Mutations in a minibinder designed against an Enterococcus immunoglobulin-like domain

The starting design was an 87-residue minibinder that lay against its target, an immunoglobulin-like domain-containing protein from Enterococcus, by way of helix 3, helix 4 and the loop between them. All structures and binding outcomes described here were predicted computationally, and none was measured.

Target sequence: MLEAYGAVLPNEYTIGESYITGKYIGGVAKARIAINGTPQALGGTFDSGLFKYYVGANKIKIDDQVTMTAYDINNRVLESNKSIVVRNNKVGEIDG

Starting design: NLFASAESDKEIKKLRKELRKYFKKIGKADFFDEASDAPKKDPQDALSVRNSLRNLLEEYAGDPGEGIEILDRMVELYIARARAAAQ

Computed backbone of the complex, before any changes:
Amino acid sequence: MLEAYGAVLPNEYTIGESYITGKYIGGVAKARIAINGTPQALGGTFDSGLFKYYVGANKIKIDDQVTMTAYDINNRVLESNKSIVVRNNKVGEIDG
Amino acid sequence: NLFASAESDKEIKKLRKELRKYFKKIGKADFFDEASDAPKKDPQDALSVRNSLRNLLEEYAGDPGEGIEILDRMVELYIARARAAAQ
């Protein structure tokens, strides 16, 4: 009997991007975000320590609280409610 | 291969139309339309979209098998078309 291990390290998400990206460790196979507590679709690809999760360009607004929950292939929770930093512009860009 | 690209485009449109019926039935047609139109610059984009769509069918459809087969076929053709266009 083994306890499952895994975590996600999301990059900052810039408003307007269709995908959330980041790194992961351990047995993560799926992820689901929640926007202000409302769960979104289960999804994501996890390959070679990098993940990509489809969110849609118009789903997240600047003031939203966004978290990601990571799962293994058997839908066991490996990490819950990892916060994702939401930005209007990439680091170093000037908001006008 | 121009003939393969044209056949692929026609079949992708057919499969997308058929697949949309499954998503409409589970109340997810808008999600499906947005996901289908999302930019897909590399295979991981298309696969991440596919995974979200597959999981919605598994979660909400009473019998997801046929819808998943259509989805996987459409994504396969989409990736093949993207590879052909990149040559």

Binder residues F31, A35, A38 and V49 gathered around target Y54, while P39, D45 and V49 met target Y19. Binder D42 and D45 formed salt bridges with target K52. Further along helix 4, N51, N55 and L56 followed the target loop from A41 to G44, and E59 paired with target R32. Each mutant was made from, and compared with, the best design up to that point, called the template. All mutations were in the binder.

L47D replaced a helix 4 leucine that only grazed target T45. The mutant underperformed by a wide margin in silico. D47 packed against T45, and binder Q44 gained contacts with target T45 and L50, so the added contacts brought no benefit. Aspartate favors helices less than leucine does and is costly to shield from water, and either property may have mattered.

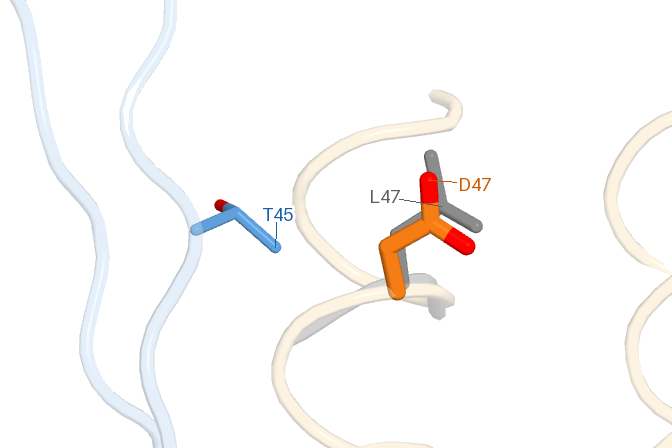
L47D beside target T45, with the old side chain in gray, the new one in orange and target residues in blue. Dashes in these pictures mark polar contacts in a single prediction; the discussion ignores those that don't recur across predictions.

F31M and D45E were introduced together. F31, in helix 3, had rested on target Y54, and D45, in helix 4, had packed on target Y19 while pairing with target K52. Computed binding fell steeply, and the mutant could not be placed reliably. Methionine removed an aromatic ring and glutamate held the same charge farther out, but their effects could not be separated.

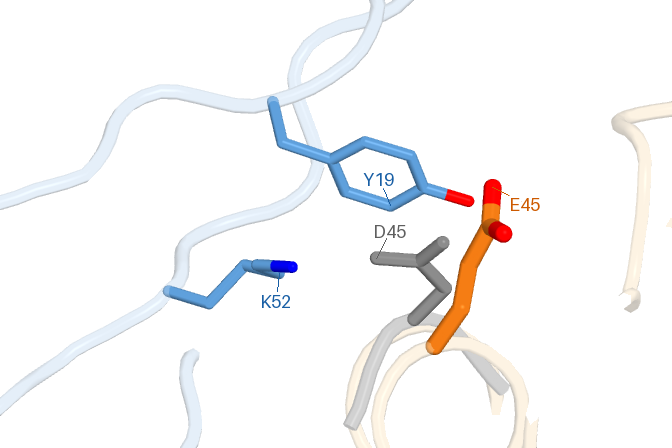
D45E overlaid on the template's pose, with target Y19 and K52.

E34R reversed the charge of a helix 3 residue that lightly brushed target Y54, G56, A57 and N58. It ranked far worse and yielded no dependable pose. Target K59 lay nearby, so charge repulsion was a possible cause, although the faint original contacts did little to explain so large a loss.

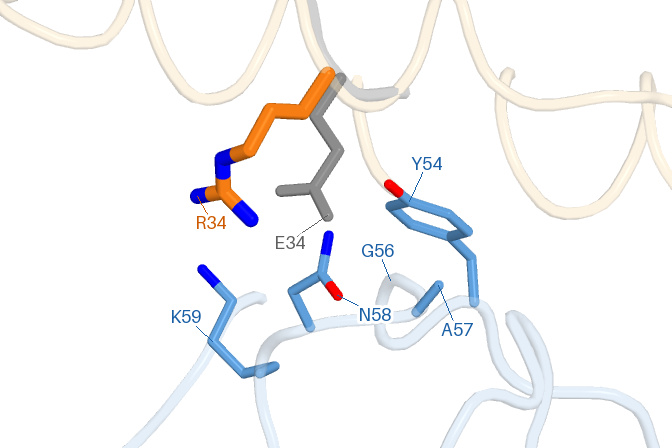
E34R overlaid on the template's pose, with target Y54, G56, A57, N58 and K59.

E34N removed that same peripheral charge and was paired with A35V, which enlarged a helix 3 alanine that packed on target Y54 and hydrogen-bonded to it through the backbone. The modelled interface deteriorated badly, leaving the binder's position uncertain. Branched valine may have crowded the tyrosine, or the missing charge may have been responsible.

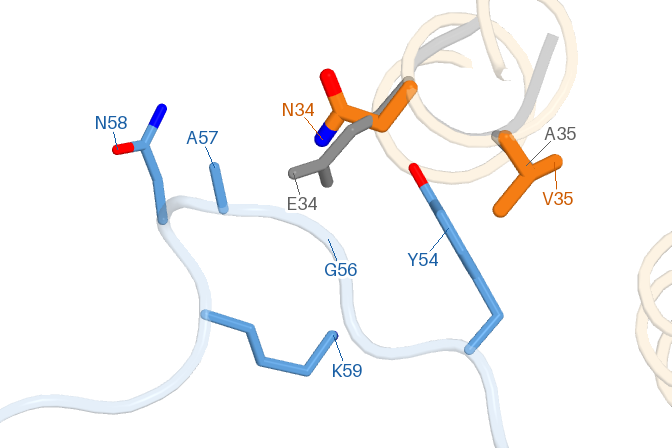
E34N and A35V near target Y54, G56, A57, N58 and K59.

K40L altered a loop lysine at the fringe of target Y19, and the accompanying S52T altered a helix 4 serine in slight contact with target A41, L42, G43 and Y54. The pair was markedly inferior by the score. Both new side chains remained in marginal contact, with T52 also reaching target G44, while binder P39 gained packing on target S18 and Q44 on target K52. These small shifts did not account for the result.

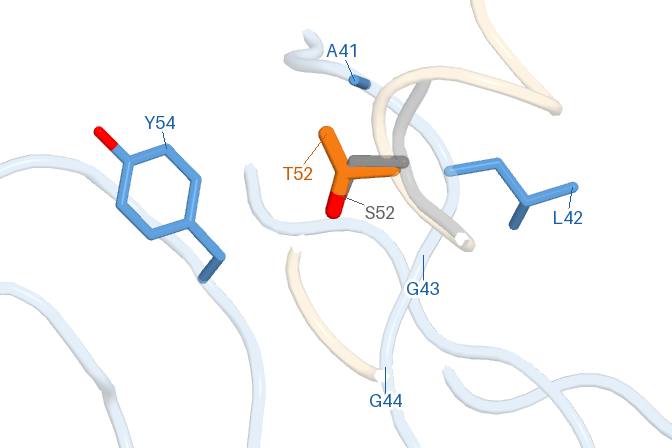
S52T with target A41, L42, G43, G44 and Y54.

A35P put proline in place of the alanine whose side chain and backbone both engaged target Y54. Computed binding dropped sharply, and no convincing complex emerged. Proline lacks an amide hydrogen and tends to distort helices, so it probably disturbed the backbone geometry that met the tyrosine.

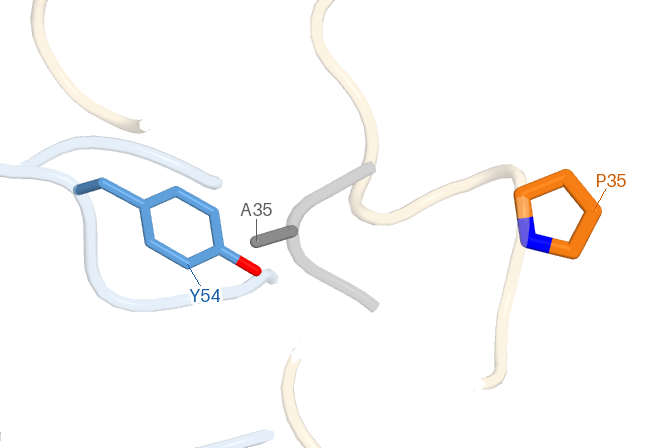
A35P overlaid on the template's pose, with target Y54.

D45Q exchanged the aspartate that lay against target Y19 and paired with target K52 for a longer, neutral residue. This mutant ranked far below the template and had no well-defined pose. Glutamine cannot form a salt bridge, which suggested that the charge pair mattered. Length may also have counted, since the earlier glutamate mutant had kept the charge and fared poorly, albeit alongside F31M.

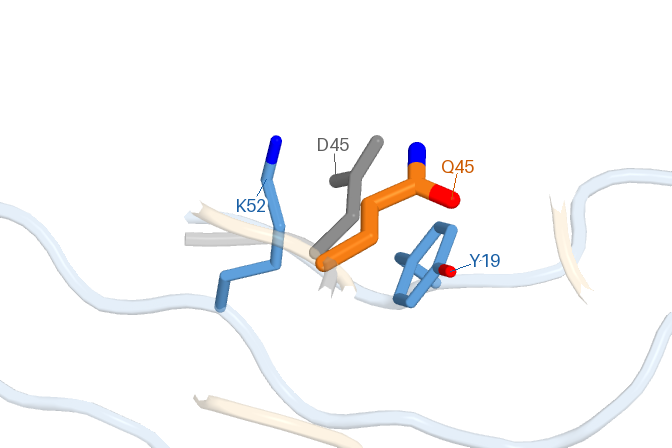
D45Q overlaid on the template's pose, with target Y19 and K52.

A38P changed a loop alanine that packed on target Y54. The modelled interface deteriorated severely, with no trustworthy placement of the binder. A second proline directly before binder P39 would have restricted the loop, perhaps preventing it from meeting target Y54 and Y19 together.

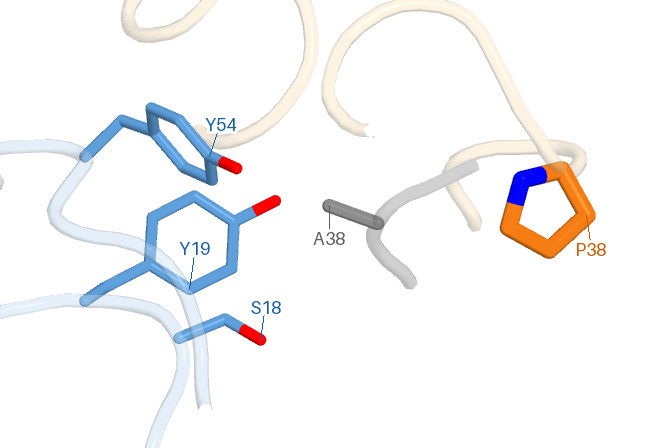
A38P overlaid on the template's pose, with target S18, Y19 and Y54.

S52F installed a large aromatic group where serine had only skimmed target A41, L42, G43 and Y54. It underperformed heavily in silico. F52 did pack on A41 and Y54, but binder F31 lost its contact with Y54 and binder L56 lost its contact with A41. Contacts also shifted around binder Q44 and D45. The ring appeared to displace existing packing, suggesting little spare room here.

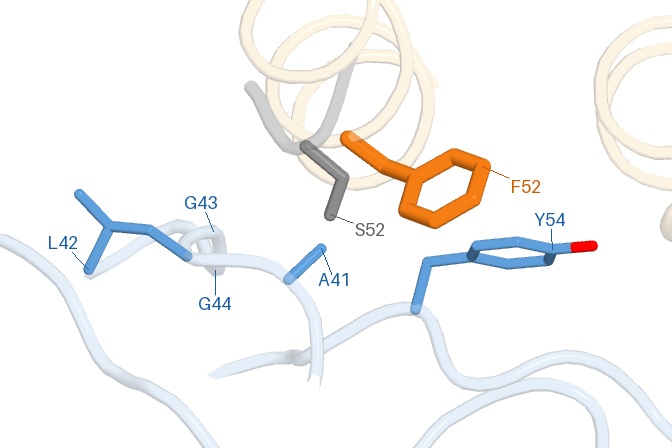
S52F with target A41, L42, G43, G44 and Y54.

P39F and N51L were made together. The loop proline had formed a backbone hydrogen bond to target Y19, and the helix 4 asparagine had packed on target G43 and hydrogen-bonded to the backbone of G44. The mutant ranked much worse, and its pose was unresolved. Leucine could not supply the side-chain hydrogen bond, and losing proline may have loosened the loop, but neither change was tested alone.

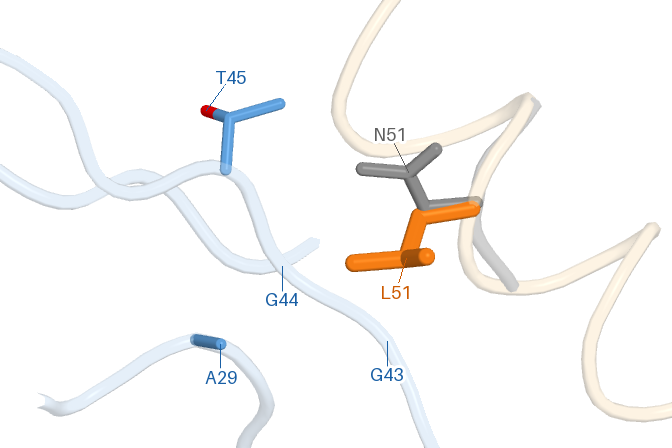
N51L overlaid on the template's pose, with target A29, G43, G44 and T45.

L47I swapped the leucine at the edge of target T45 for its isomer. Computed binding went down, though less than with aspartate. Both I47 and binder Q44 now packed on T45. Each substitution at this position had thus added contact with T45 and lost ground, possibly because leucine supported helix 4 better than either replacement.

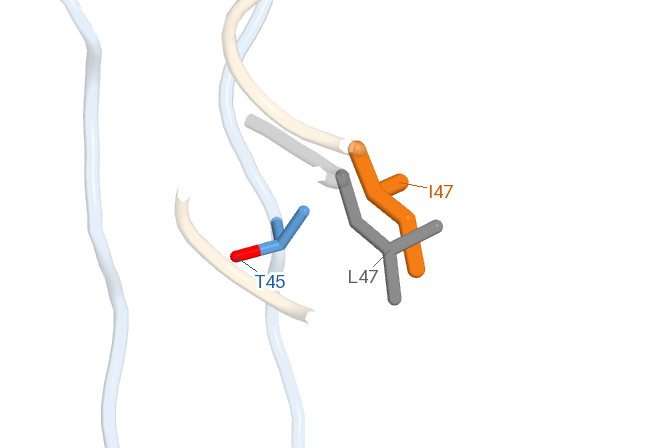
L47I beside target T45.

D45R and S48I changed two helix 4 residues that met target K52, the aspartate through a salt bridge and the serine through packing. D45 had also touched target Y19. The double mutant was far inferior by the score and could not be positioned with confidence. Arginine brought a positive charge toward the lysine, a plausible cause that left the effect of isoleucine unknown.

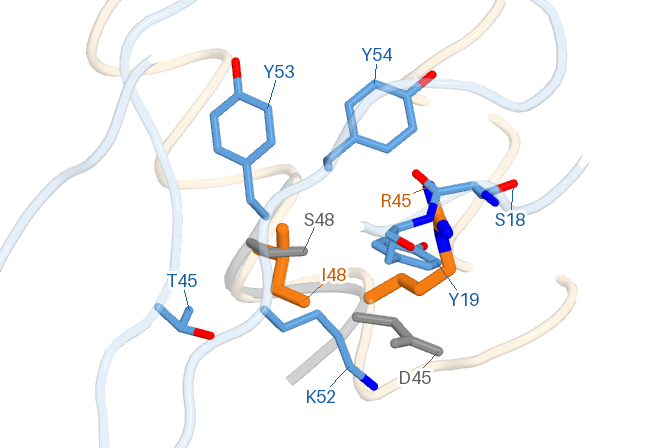
D45R and S48I overlaid on the template's pose, with target S18, Y19, T45, K52, Y53 and Y54.

K40A shortened the loop lysine that grazed target Y19, and S48V replaced the serine that lay on target K52. The mutant strongly outperformed the template in silico, and both mutations were carried forward. A40 made no persistent target contact, whereas V48 packed on target Y19, T45, K52, Y53 and Y54. Binder P39 gained packing on target S18, while the D42 salt bridge, the Q44 hydrogen bond and the packing of D45 on target Y19 disappeared. Valine seemed to fill a recess among aromatic rings and the lysine's aliphatic stem, although its contribution was not isolated from that of K40A.

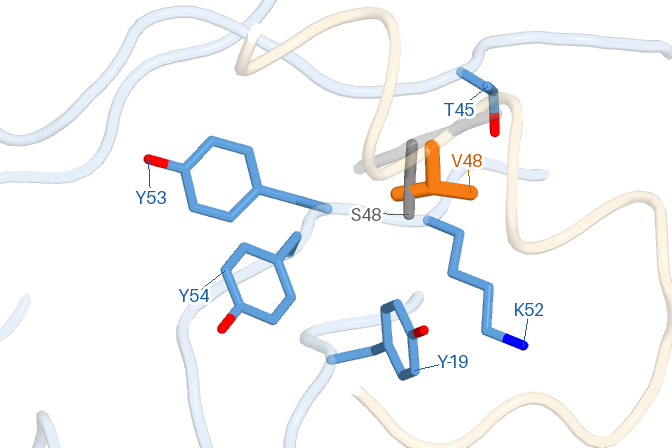
S48V with target Y19, T45, K52, Y53 and Y54.

V49I added a methylene group to a helix 4 valine that, in the new template, packed on target Y54. It ranked far worse. I49 reached both Y19 and Y54, and binder Q44 regained its hydrogen bond to target T45. The contacts offered no clear explanation, though the extra bulk may have strained a close fit.

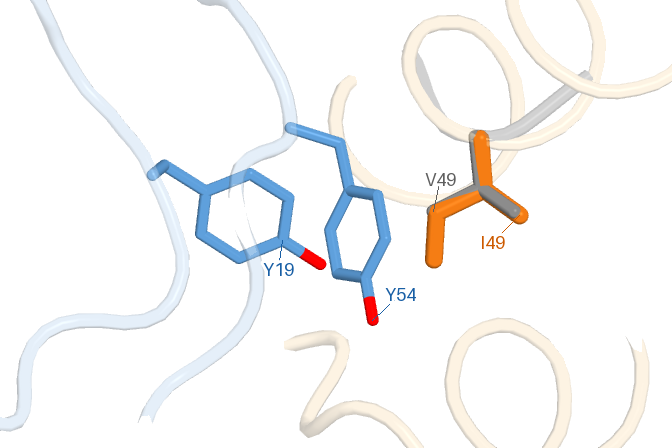
V49I with target Y19 and Y54.

F31V and V48N altered two packing residues. F31 had lain against target A41 and Y54 in this template, and V48 against target Y19, T45, K52, Y53 and Y54. The modelled interface deteriorated greatly, and no reliable pose remained. Shrinking one side chain and making the other polar could each have weakened the nonpolar cover over Y54.

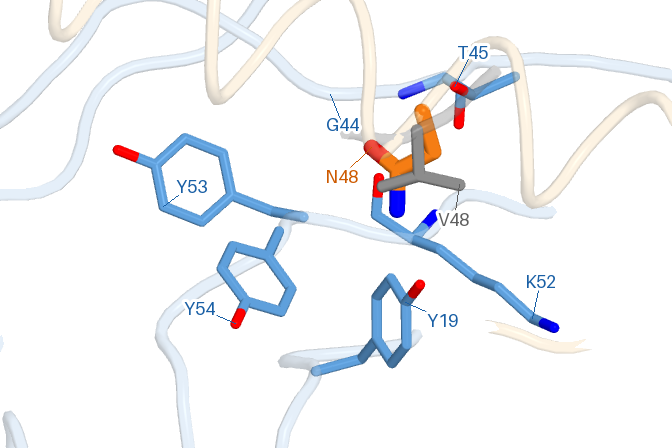
V48N with target Y19, G44, T45, K52, Y53 and Y54.

Q44S shortened a helix 4 glutamine that no longer held any steady contact with the target. Computed binding went up, and the mutant became the template, now carrying K40A, Q44S and S48V. S44 made no lasting contact either, so the gain had no direct explanation at the interface. Serine may have suited the early part of the helix.

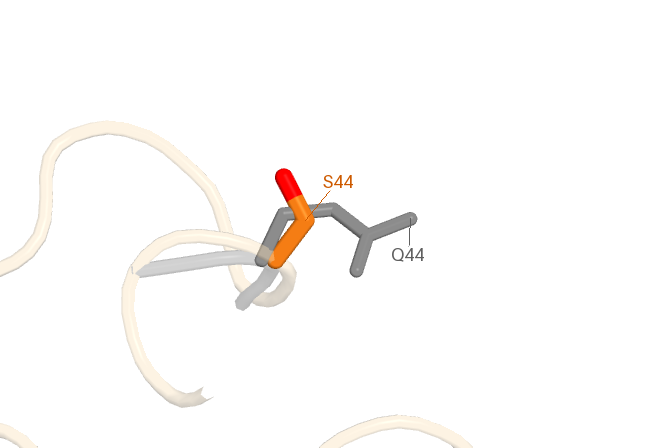
Q44S, with no target residue close enough to be drawn.

A35V was combined with E59W. The alanine had packed on and hydrogen-bonded to target Y54, and the helix 4 glutamate had formed a salt bridge with target R32. The mutant fell far behind in the ranking and lacked a credible pose. Tryptophan removed the charge pair, and valine may have crowded Y54. Both mutants containing A35V had now fared poorly, but each carried a second mutation.

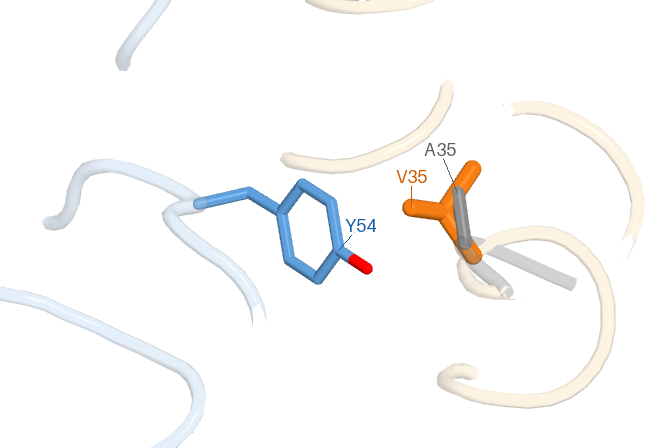
A35V overlaid on the template's pose, with target Y54.

N55I replaced a helix 4 asparagine that packed on target L42 and hydrogen-bonded to its backbone. It underperformed substantially in silico. I55 packed on target K30 and L42, but the hydrogen bond was gone. Binder S44, D45 and V48 gained contacts, while P39 lost target S18. The added packing apparently could not compensate for leaving a target backbone group without its polar partner.

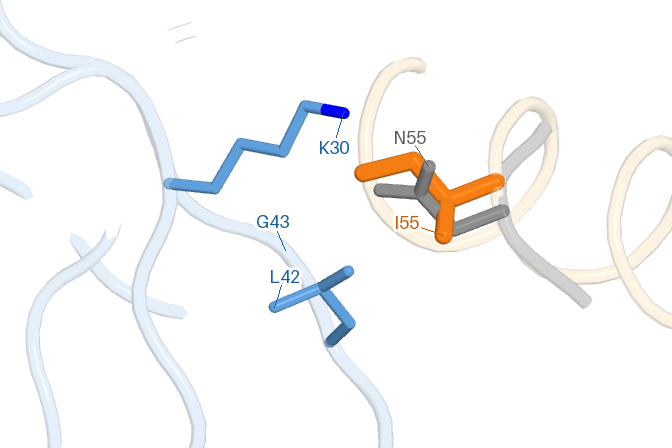
N55I with target K30, L42 and G43.

V49E put a carboxylate where valine had packed on target Y54. Computed binding went down steeply, and the binder's placement became uncertain. Burying a charge against the tyrosine was probably costly. Taken with V49I, this suggested a position sensitive to both size and polarity.

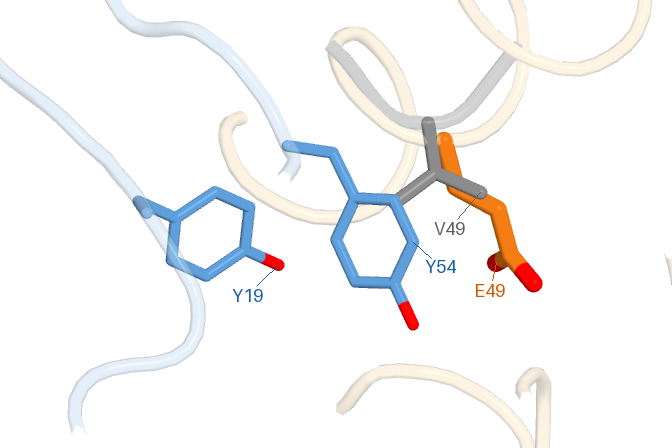
V49E overlaid on the template's pose, with target Y19 and Y54.

The best design overall carried K40A, Q44S and S48V. It ranked far better than the starting design, and its interface was predicted with confidence.

Final design: NLFASAESDKEIKKLRKELRKYFKKIGKADFFDEASDAPAKDPSDALVVRNSLRNLLEEYAGDPGEGIEILDRMVELYIARARAAAQ

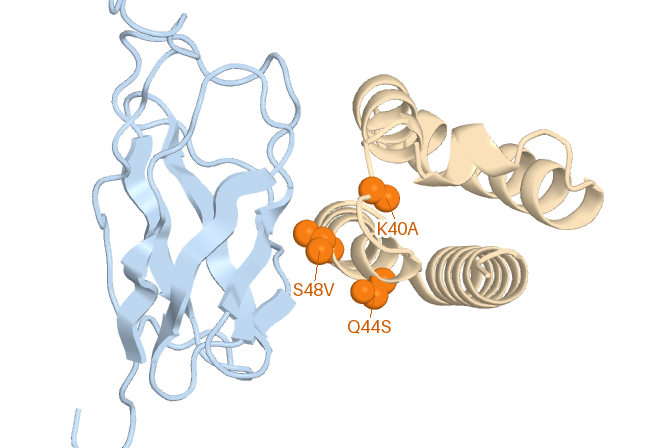
The whole final complex, with the target in pale blue, the binder in pale orange and side chains that differ from the start as orange spheres.

Taken together, the predictions favored closely fitted nonpolar packing around target Y54, supplied by binder F31, A35, A38, V48 and V49. Valine at 48, introduced with alanine at 40, extended that packing across target Y19, T45, K52 and Y53. The preferred designs kept alanine at 35 and 38, valine at 49 and small residues at 44 and 52. Around this core they retained a short acidic side chain at 45 for target K52 and asparagines at 51 and 55 for the backbone of target G44 and L42. P39 against target S18 and Y19, L56 against target A41, and E59 against target R32 completed the interface, although the individual importance of these residues and of F31 and N51 was not established.

The predictions disfavored proline at 35 or 38, a positive charge at 34, loss of the charge at 45, extra bulk or charge at 49, an aromatic ring at 52, isoleucine at 55, and either tested replacement of L47. Additional contacts often accompanied poorer computed binding, so the predictions favored side chains that fitted the available space and preserved the hydrogen bonds to the target backbone.